Tuning an antibody against an ATP synthase subunit domain

The target is the ATP synthase F1 complex delta/epsilon subunit N-terminal domain-containing protein from unclassified Candidatus Omnitrophota.

Target sequence: MPIINIISIHKVIYKGRAESIILPGDTGVFEVMAFHKNIMSRLLRGNIEVDGTHFPIARGVVKVEGNTVTAVVEEE

Starting antibody Fv, with heavy (HC) and light (LC) chains each numbered sequentially: VH: EVKLVESGGGLVKPGGSLKLSCAASGFTFSDYYMSWVRQTPEKRLEWVATIFRRGSTIYSLDSVKGRFTFFRDNARNTLYLQMSSLRSEDTAMYFCSRSNIIHSLEYWGQGTLVTVSS VL: DVLMTQTPLSLPVGLGDQASISCRSSQSLDEDDGIYTVEWYLQKPGQSPKLLIYKISDRFSGVPDRFSGSGSGTDFTLKISRVEAEDLGVYYCFQVGVYINTFGGGTKLEIK

Every structure here is a model, and every effect on binding comes from computation, not experiment.

Is the variant with HC S56K, HC T57N and LC G34E predicted to retain less affinity than the starting design?

Result: No, it retains about the same, and the starting design remains the current lead. In CDR-H2, HC N57 keeps threonine's hydrogen bond to target E19 and its packing against target M1 and E19. HC K56 loses serine's hydrogen bond and only grazes target E19, despite their opposite charges. LC E34 finds no lasting partner.

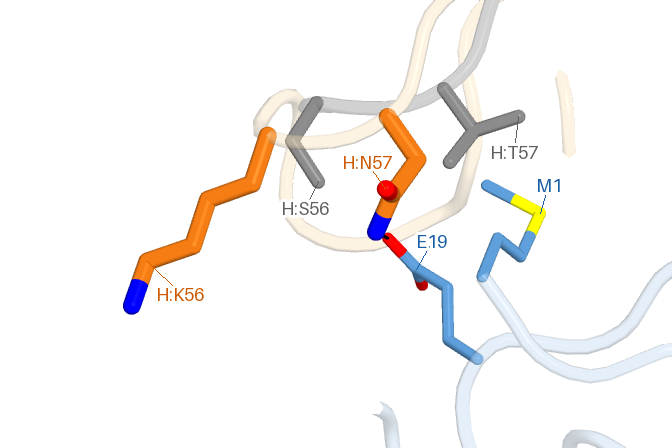
HC T57N and S56K beside target M1 and E19, with old side chains gray, new ones orange and target residues blue. Dashes in these pictures mark polar contacts in a single prediction; the description keeps to bonds found in a majority of the models.

Is LC Y99D worth pursuing for binding?

Result: Not on this lead, where predicted binding is essentially unchanged. This CDR-L3 position trades a hydrogen bond to target R17 for a salt bridge, while HC Y59 settles against the same arginine. One polar interaction may simply be replacing another of similar value.

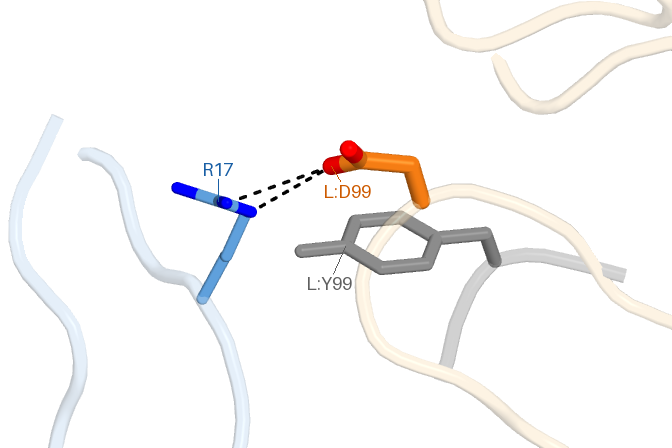
LC Y99D beside target R17.

For HC F52I, which way does binding move?

Result: Downward, as predicted binding deteriorates. HC F52 in CDR-H2 packs against target M1 and E19, and with isoleucine the model cannot place the antibody reliably. Both side chains are hydrophobic, so the ring's size and flat face probably matter.

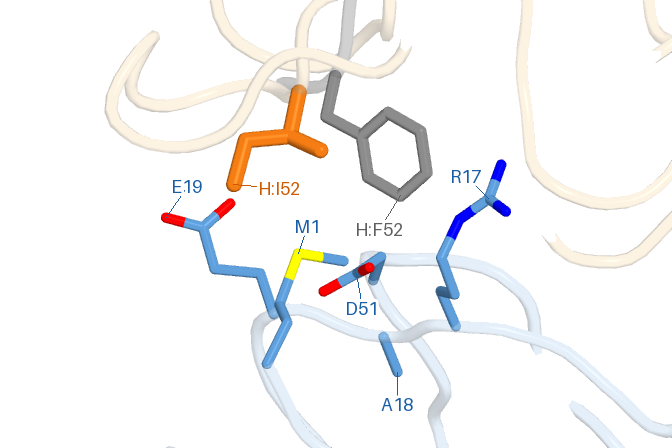
HC F52I with target M1, R17, A18, E19 and D51.

What is the expected affinity change for HC T57S with LC Y99K?

Result: None to speak of. HC S57 keeps a hydroxyl and the contacts with target M1 and E19. LC K99 hardly reaches the like-charged target R17, but the LC V98 backbone hydrogen bonds to that arginine, and LC Y36 packs against target K15 and G16. These additions may offset the loss.

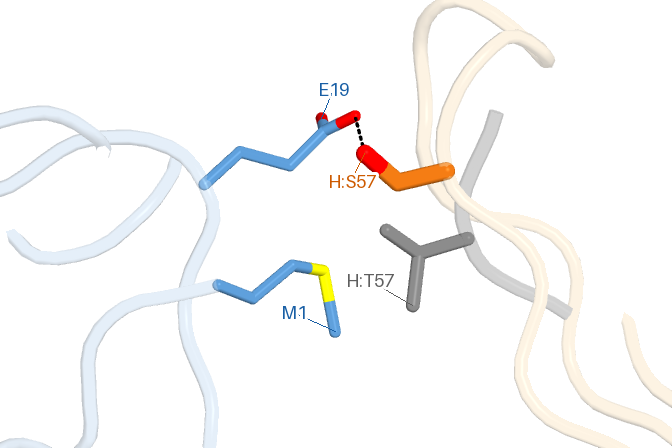
HC T57S beside target M1 and E19.

In which direction do HC I101L and LC G34A shift affinity?

Result: Neither, with predicted affinity about level. At HC 101 in CDR-H3, leucine covers the same strand residues as isoleucine: target Y14, V50, T53 and F55. This largely hydrophobic patch seems to accept either shape. LC A34 makes no persistent contact, where glycine only brushed target V12.

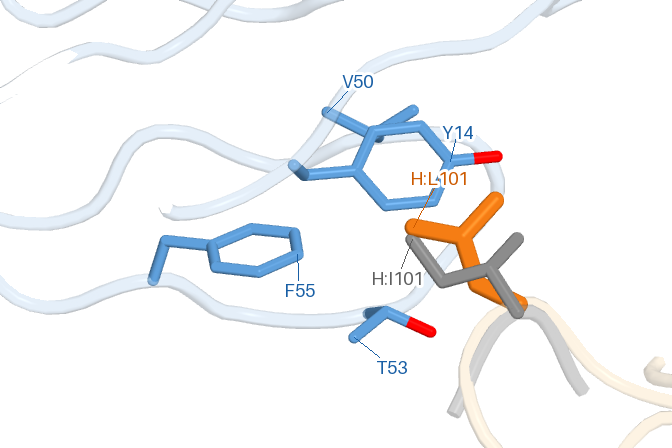
HC I101L against target Y14, V50, T53 and F55.

Could HC I101G boost binding?

Result: No, it is predicted to reduce binding sharply, and no dependable bound structure emerges. Glycine removes the side chain covering target Y14, V50, T53 and F55. It also makes the loop more flexible, so lost packing and lost shape could both contribute.

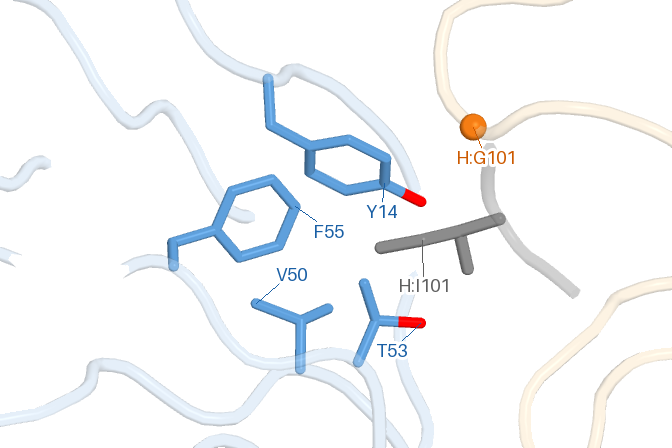
HC I101G with target Y14, V50, T53 and F55.

Does the variant with HC R53K and LC D32V retain less affinity than the current lead?

Result: Yes, it is predicted to retain less, and its placement becomes uncertain. HC R53 packs against target D51, forms a salt bridge with it and hydrogen bonds to its backbone. Lysine keeps the charge but lacks arginine's broad array of hydrogen bond donors. That is a plausible cause, though LC D32V, at a position just skimming target V12, cannot be excluded.

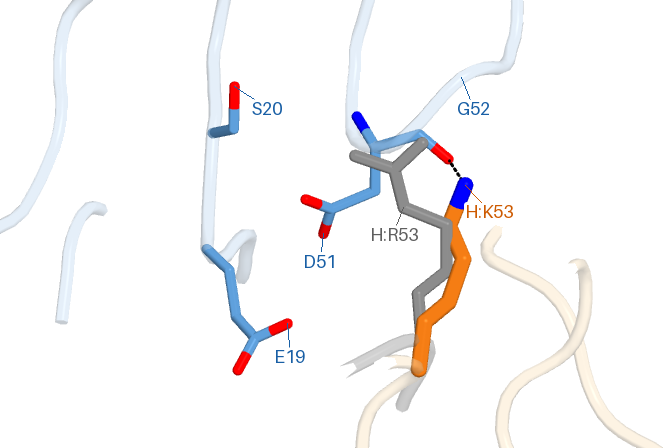
HC R53K with target E19, S20, D51 and G52.

Is HC S56R with HC I101P worth pursuing?

Result: Yes, it binds better in the model and becomes the current lead. HC P101 still packs against target Y14, V50 and T53, though no longer F55. HC R56 gives up serine's hydrogen bond and only brushes target E19. Nearby, HC Y59 gains a hydrogen bond to target R17 as LC Y99 loses its own. Proline may stiffen CDR-H3 while preserving hydrophobic contact, but neither mutation is tested alone.

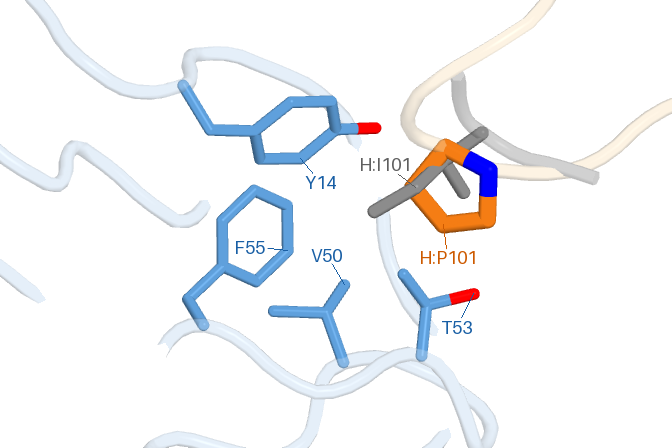
HC I101P against target Y14, V50, T53 and F55.

For LC Y99D on this lead, which way does binding move?

Result: Upward. Predicted binding improves, and the mutation is carried forward. Here LC Y99 merely rests against target R17, and aspartate supplies a salt bridge. Earlier, the same swap cost a hydrogen bond and was neutral. With that bond already gone, the salt bridge plausibly becomes a net gain.

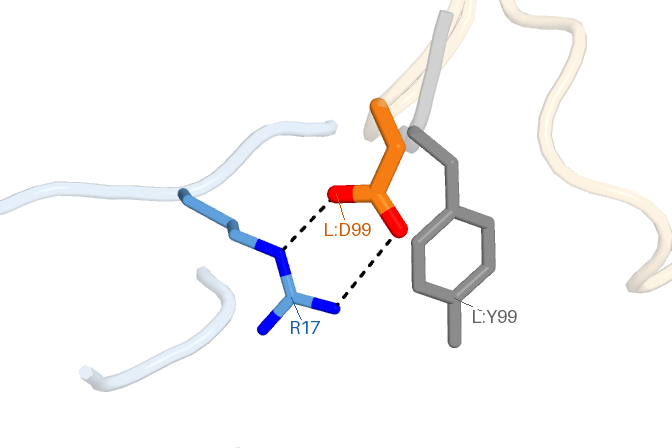
LC Y99D next to target R17.

What affinity change is expected for HC I58A with HC N100T?

Result: An increase, and both join the current lead. Their own contacts do not explain it, since HC 58 has no stable partner and HC 100 only skims target T53, before and after. The backbones of HC R53 and R54 gain hydrogen bonds to target E19, while HC T57 loses its bond to target E19 and HC Y59 its bond to target R17. CDR-H2 may be seating differently.

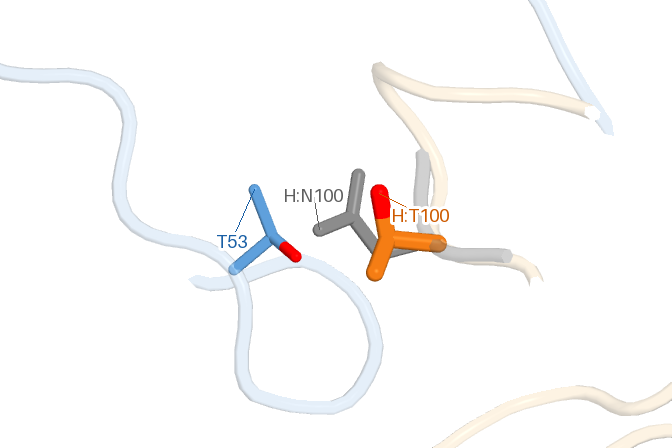
HC N100T near target T53.

In which direction does HC I102S shift affinity?

Result: Downward, with a steep predicted drop and no reliable binding position. HC I102 in CDR-H3 packs against target T53 and F55, and a small polar serine would leave that surface poorly covered. Isoleucine may be especially valuable now that HC 101 no longer reaches target F55.

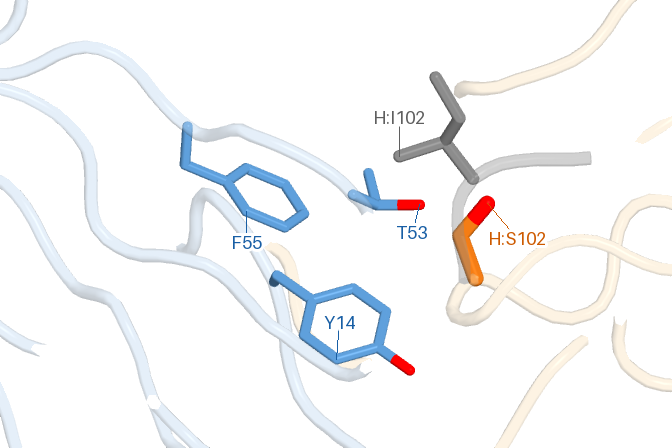
HC I102S laid onto the earlier design's pose, with target Y14, T53 and F55.

Could HC Y33S with LC Y36D strengthen binding?

Result: No, it is predicted to weaken binding. HC Y33 in CDR-H1 packs against and hydrogen bonds to target D51. Serine does neither, and the HC R53 salt bridge to that aspartate also disappears. In CDR-L1, LC D36 still touches target K15 but loses tyrosine's packing on target Y14 and its hydrogen bond to the target I13 backbone. Both replacements look too short, though their costs cannot be separated.

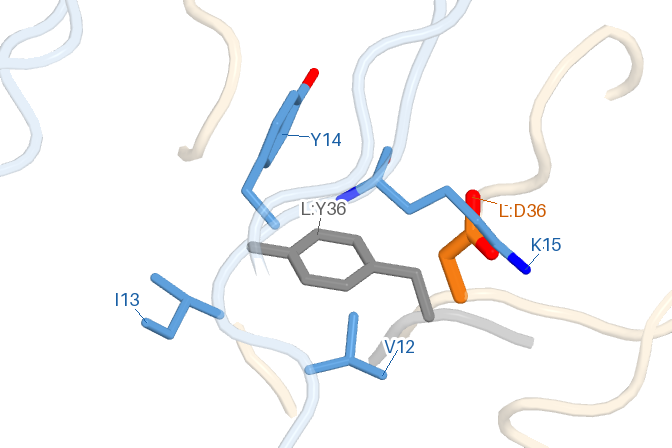
LC Y36D with target V12, I13, Y14 and K15.

Does the variant with HC P101G, LC Y36M and LC T37M retain less affinity than the current lead?

Result: Yes, far less by prediction, and the modelled complex is unreliable. Glycine removes proline's packing against target Y14 and T53, echoing HC I101G. LC M36 has no hydroxyl for the target I13 backbone, while LC T37 has no regular contact to lose. The glycine could be enough, but the methionines may add to the damage.

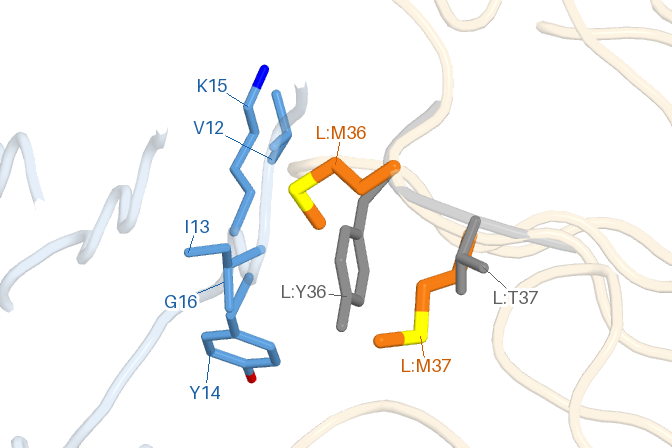
LC Y36M and T37M laid onto the earlier design's pose, with target V12 through G16.

Is HC T57I with LC F60Y worth pursuing?

Result: Not for binding, which is predicted to stay about the same. HC I57 loses threonine's contact with target M1, but HC R56 takes it up and also engages target E19, perhaps compensating. LC 60, in CDR-L2, makes no sustained contact as either residue.

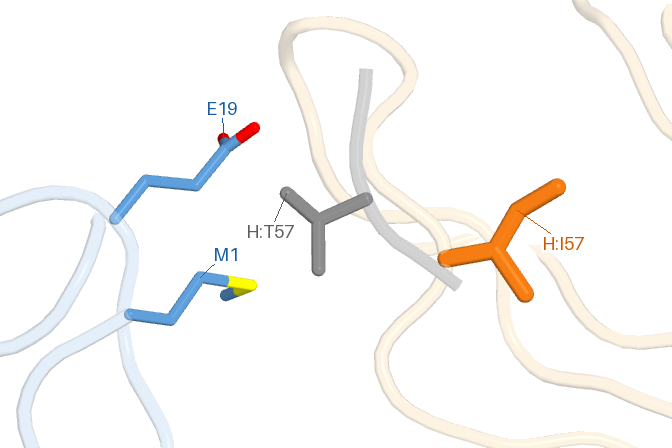
HC T57I near target M1 and E19.

For HC T57I alone, which way does binding move?

Result: Neither way appreciably, according to the model, so the lead stands. Again HC R56 takes over the packing against target M1. The HC R53 backbone loses its hydrogen bond to target E19, while the LC G34 backbone gains one to target K15. Threonine at HC 57 appears dispensable here.

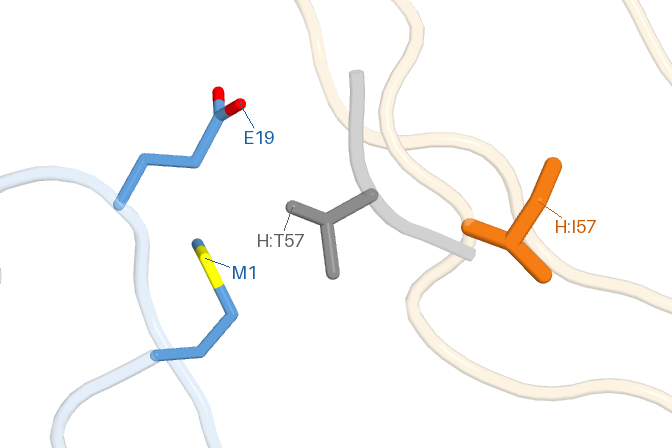
HC T57I alone, with target M1 and E19.

What is the expected affinity change for HC D31F, HC F52D and LC E31P together?

Result: A large decrease, with no trustworthy placement on the target. HC D31 and LC E31 only graze target D51 and K15, respectively, whereas HC F52 packs against target M1, R17 and E19. Aspartate removes that ring and puts negative charge near target E19. Given HC F52I, this is the likeliest cause, although it is not isolated.

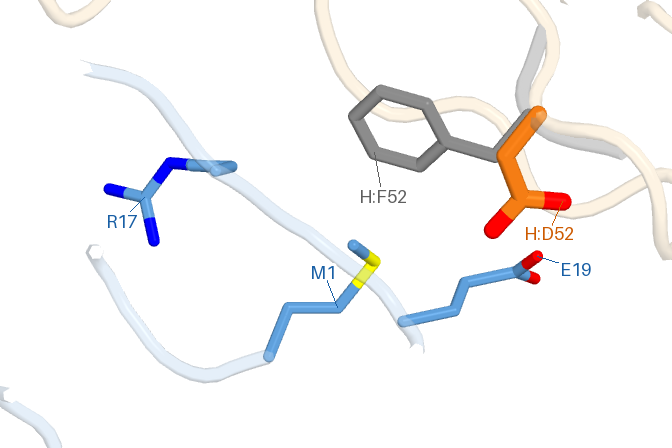
HC F52D laid onto the earlier design's pose, with target M1, R17 and E19.

In which direction do HC R54K, HC T57I and HC Y59D shift affinity?

Result: Upward. Predicted affinity rises, and all three enter the current lead. HC K54 keeps arginine's packing and backbone hydrogen bond with target E19, HC I57 just brushes target M1, and HC D59 has no lasting contact. HC F52 adds packing against target A18, and HC R56 against target M1 and E19. Since HC T57I alone is neutral, the other mutations or the combination probably matter, but the contacts do not say which.

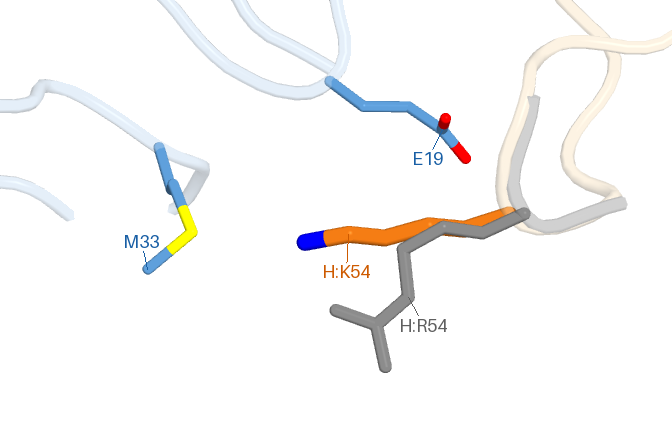
HC R54K with target E19 and M33.

Could HC Y33P, HC G55R and LC E31D boost binding?

Result: No, predicted binding falls heavily and the bound arrangement is uncertain, so the lead is kept. Proline removes the HC Y33 ring and hydroxyl that meet target D51. Arginine at HC 55, where glycine skims target E19, could strain CDR-H2. LC E31D shortens a side chain with no steady partner. The heavy-chain mutations are the stronger suspects.

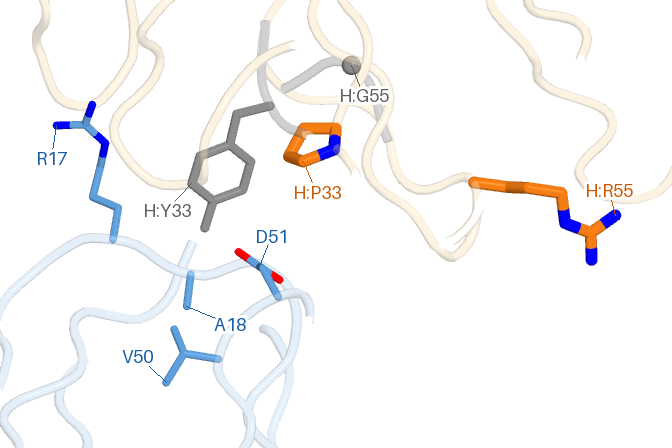
HC Y33P and G55R with target R17, A18, V50 and D51.

The best design overall carries HC R54K, S56R, T57I, I58A, Y59D, N100T and I101P, plus LC Y99D. It is predicted to bind far better than the starting antibody, with a confidently modelled interface.

Final sequence: VH: EVKLVESGGGLVKPGGSLKLSCAASGFTFSDYYMSWVRQTPEKRLEWVATIFRKGRIADSLDSVKGRFTFFRDNARNTLYLQMSSLRSEDTAMYFCSRSTPIHSLEYWGQGTLVTVSS VL: DVLMTQTPLSLPVGLGDQASISCRSSQSLDEDDGIYTVEWYLQKPGQSPKLLIYKISDRFSGVPDRFSGSGSGTDFTLKISRVEAEDLGVYYCFQVGVDINTFGGGTKLEIK

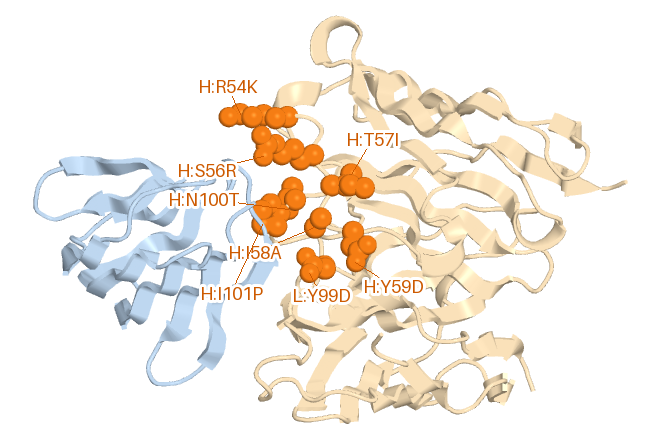
The final complex, with the target pale blue, the binder pale orange and side chains that differ from the start as orange spheres.

For this target, the predictions favor hydrophobic cover over the strand patch around Y14, T53 and F55. HC 101 accepts isoleucine, leucine or proline, and HC 102 does best keeping its isoleucine. Glycine at the former and serine at the latter are changes to avoid.

Along target M1 and R17 to E19, the predictions favor an aromatic ring at HC 52, backbone hydrogen bonds from HC 53 and 54, and arginine packing from HC 56. HC 57 is permissive. Target R17 suits aspartate at LC 99, although the predicted benefit depends on the surrounding design.

Target D51 appears to want tyrosine at HC 33 and arginine at HC 53, while target I13 to K15 suits tyrosine at LC 36. These preferences are less certain because each position changes only alongside others. Still, every variant that replaces one of them is predicted to bind worse, so the models favor keeping their long, hydrogen-bonding side chains intact.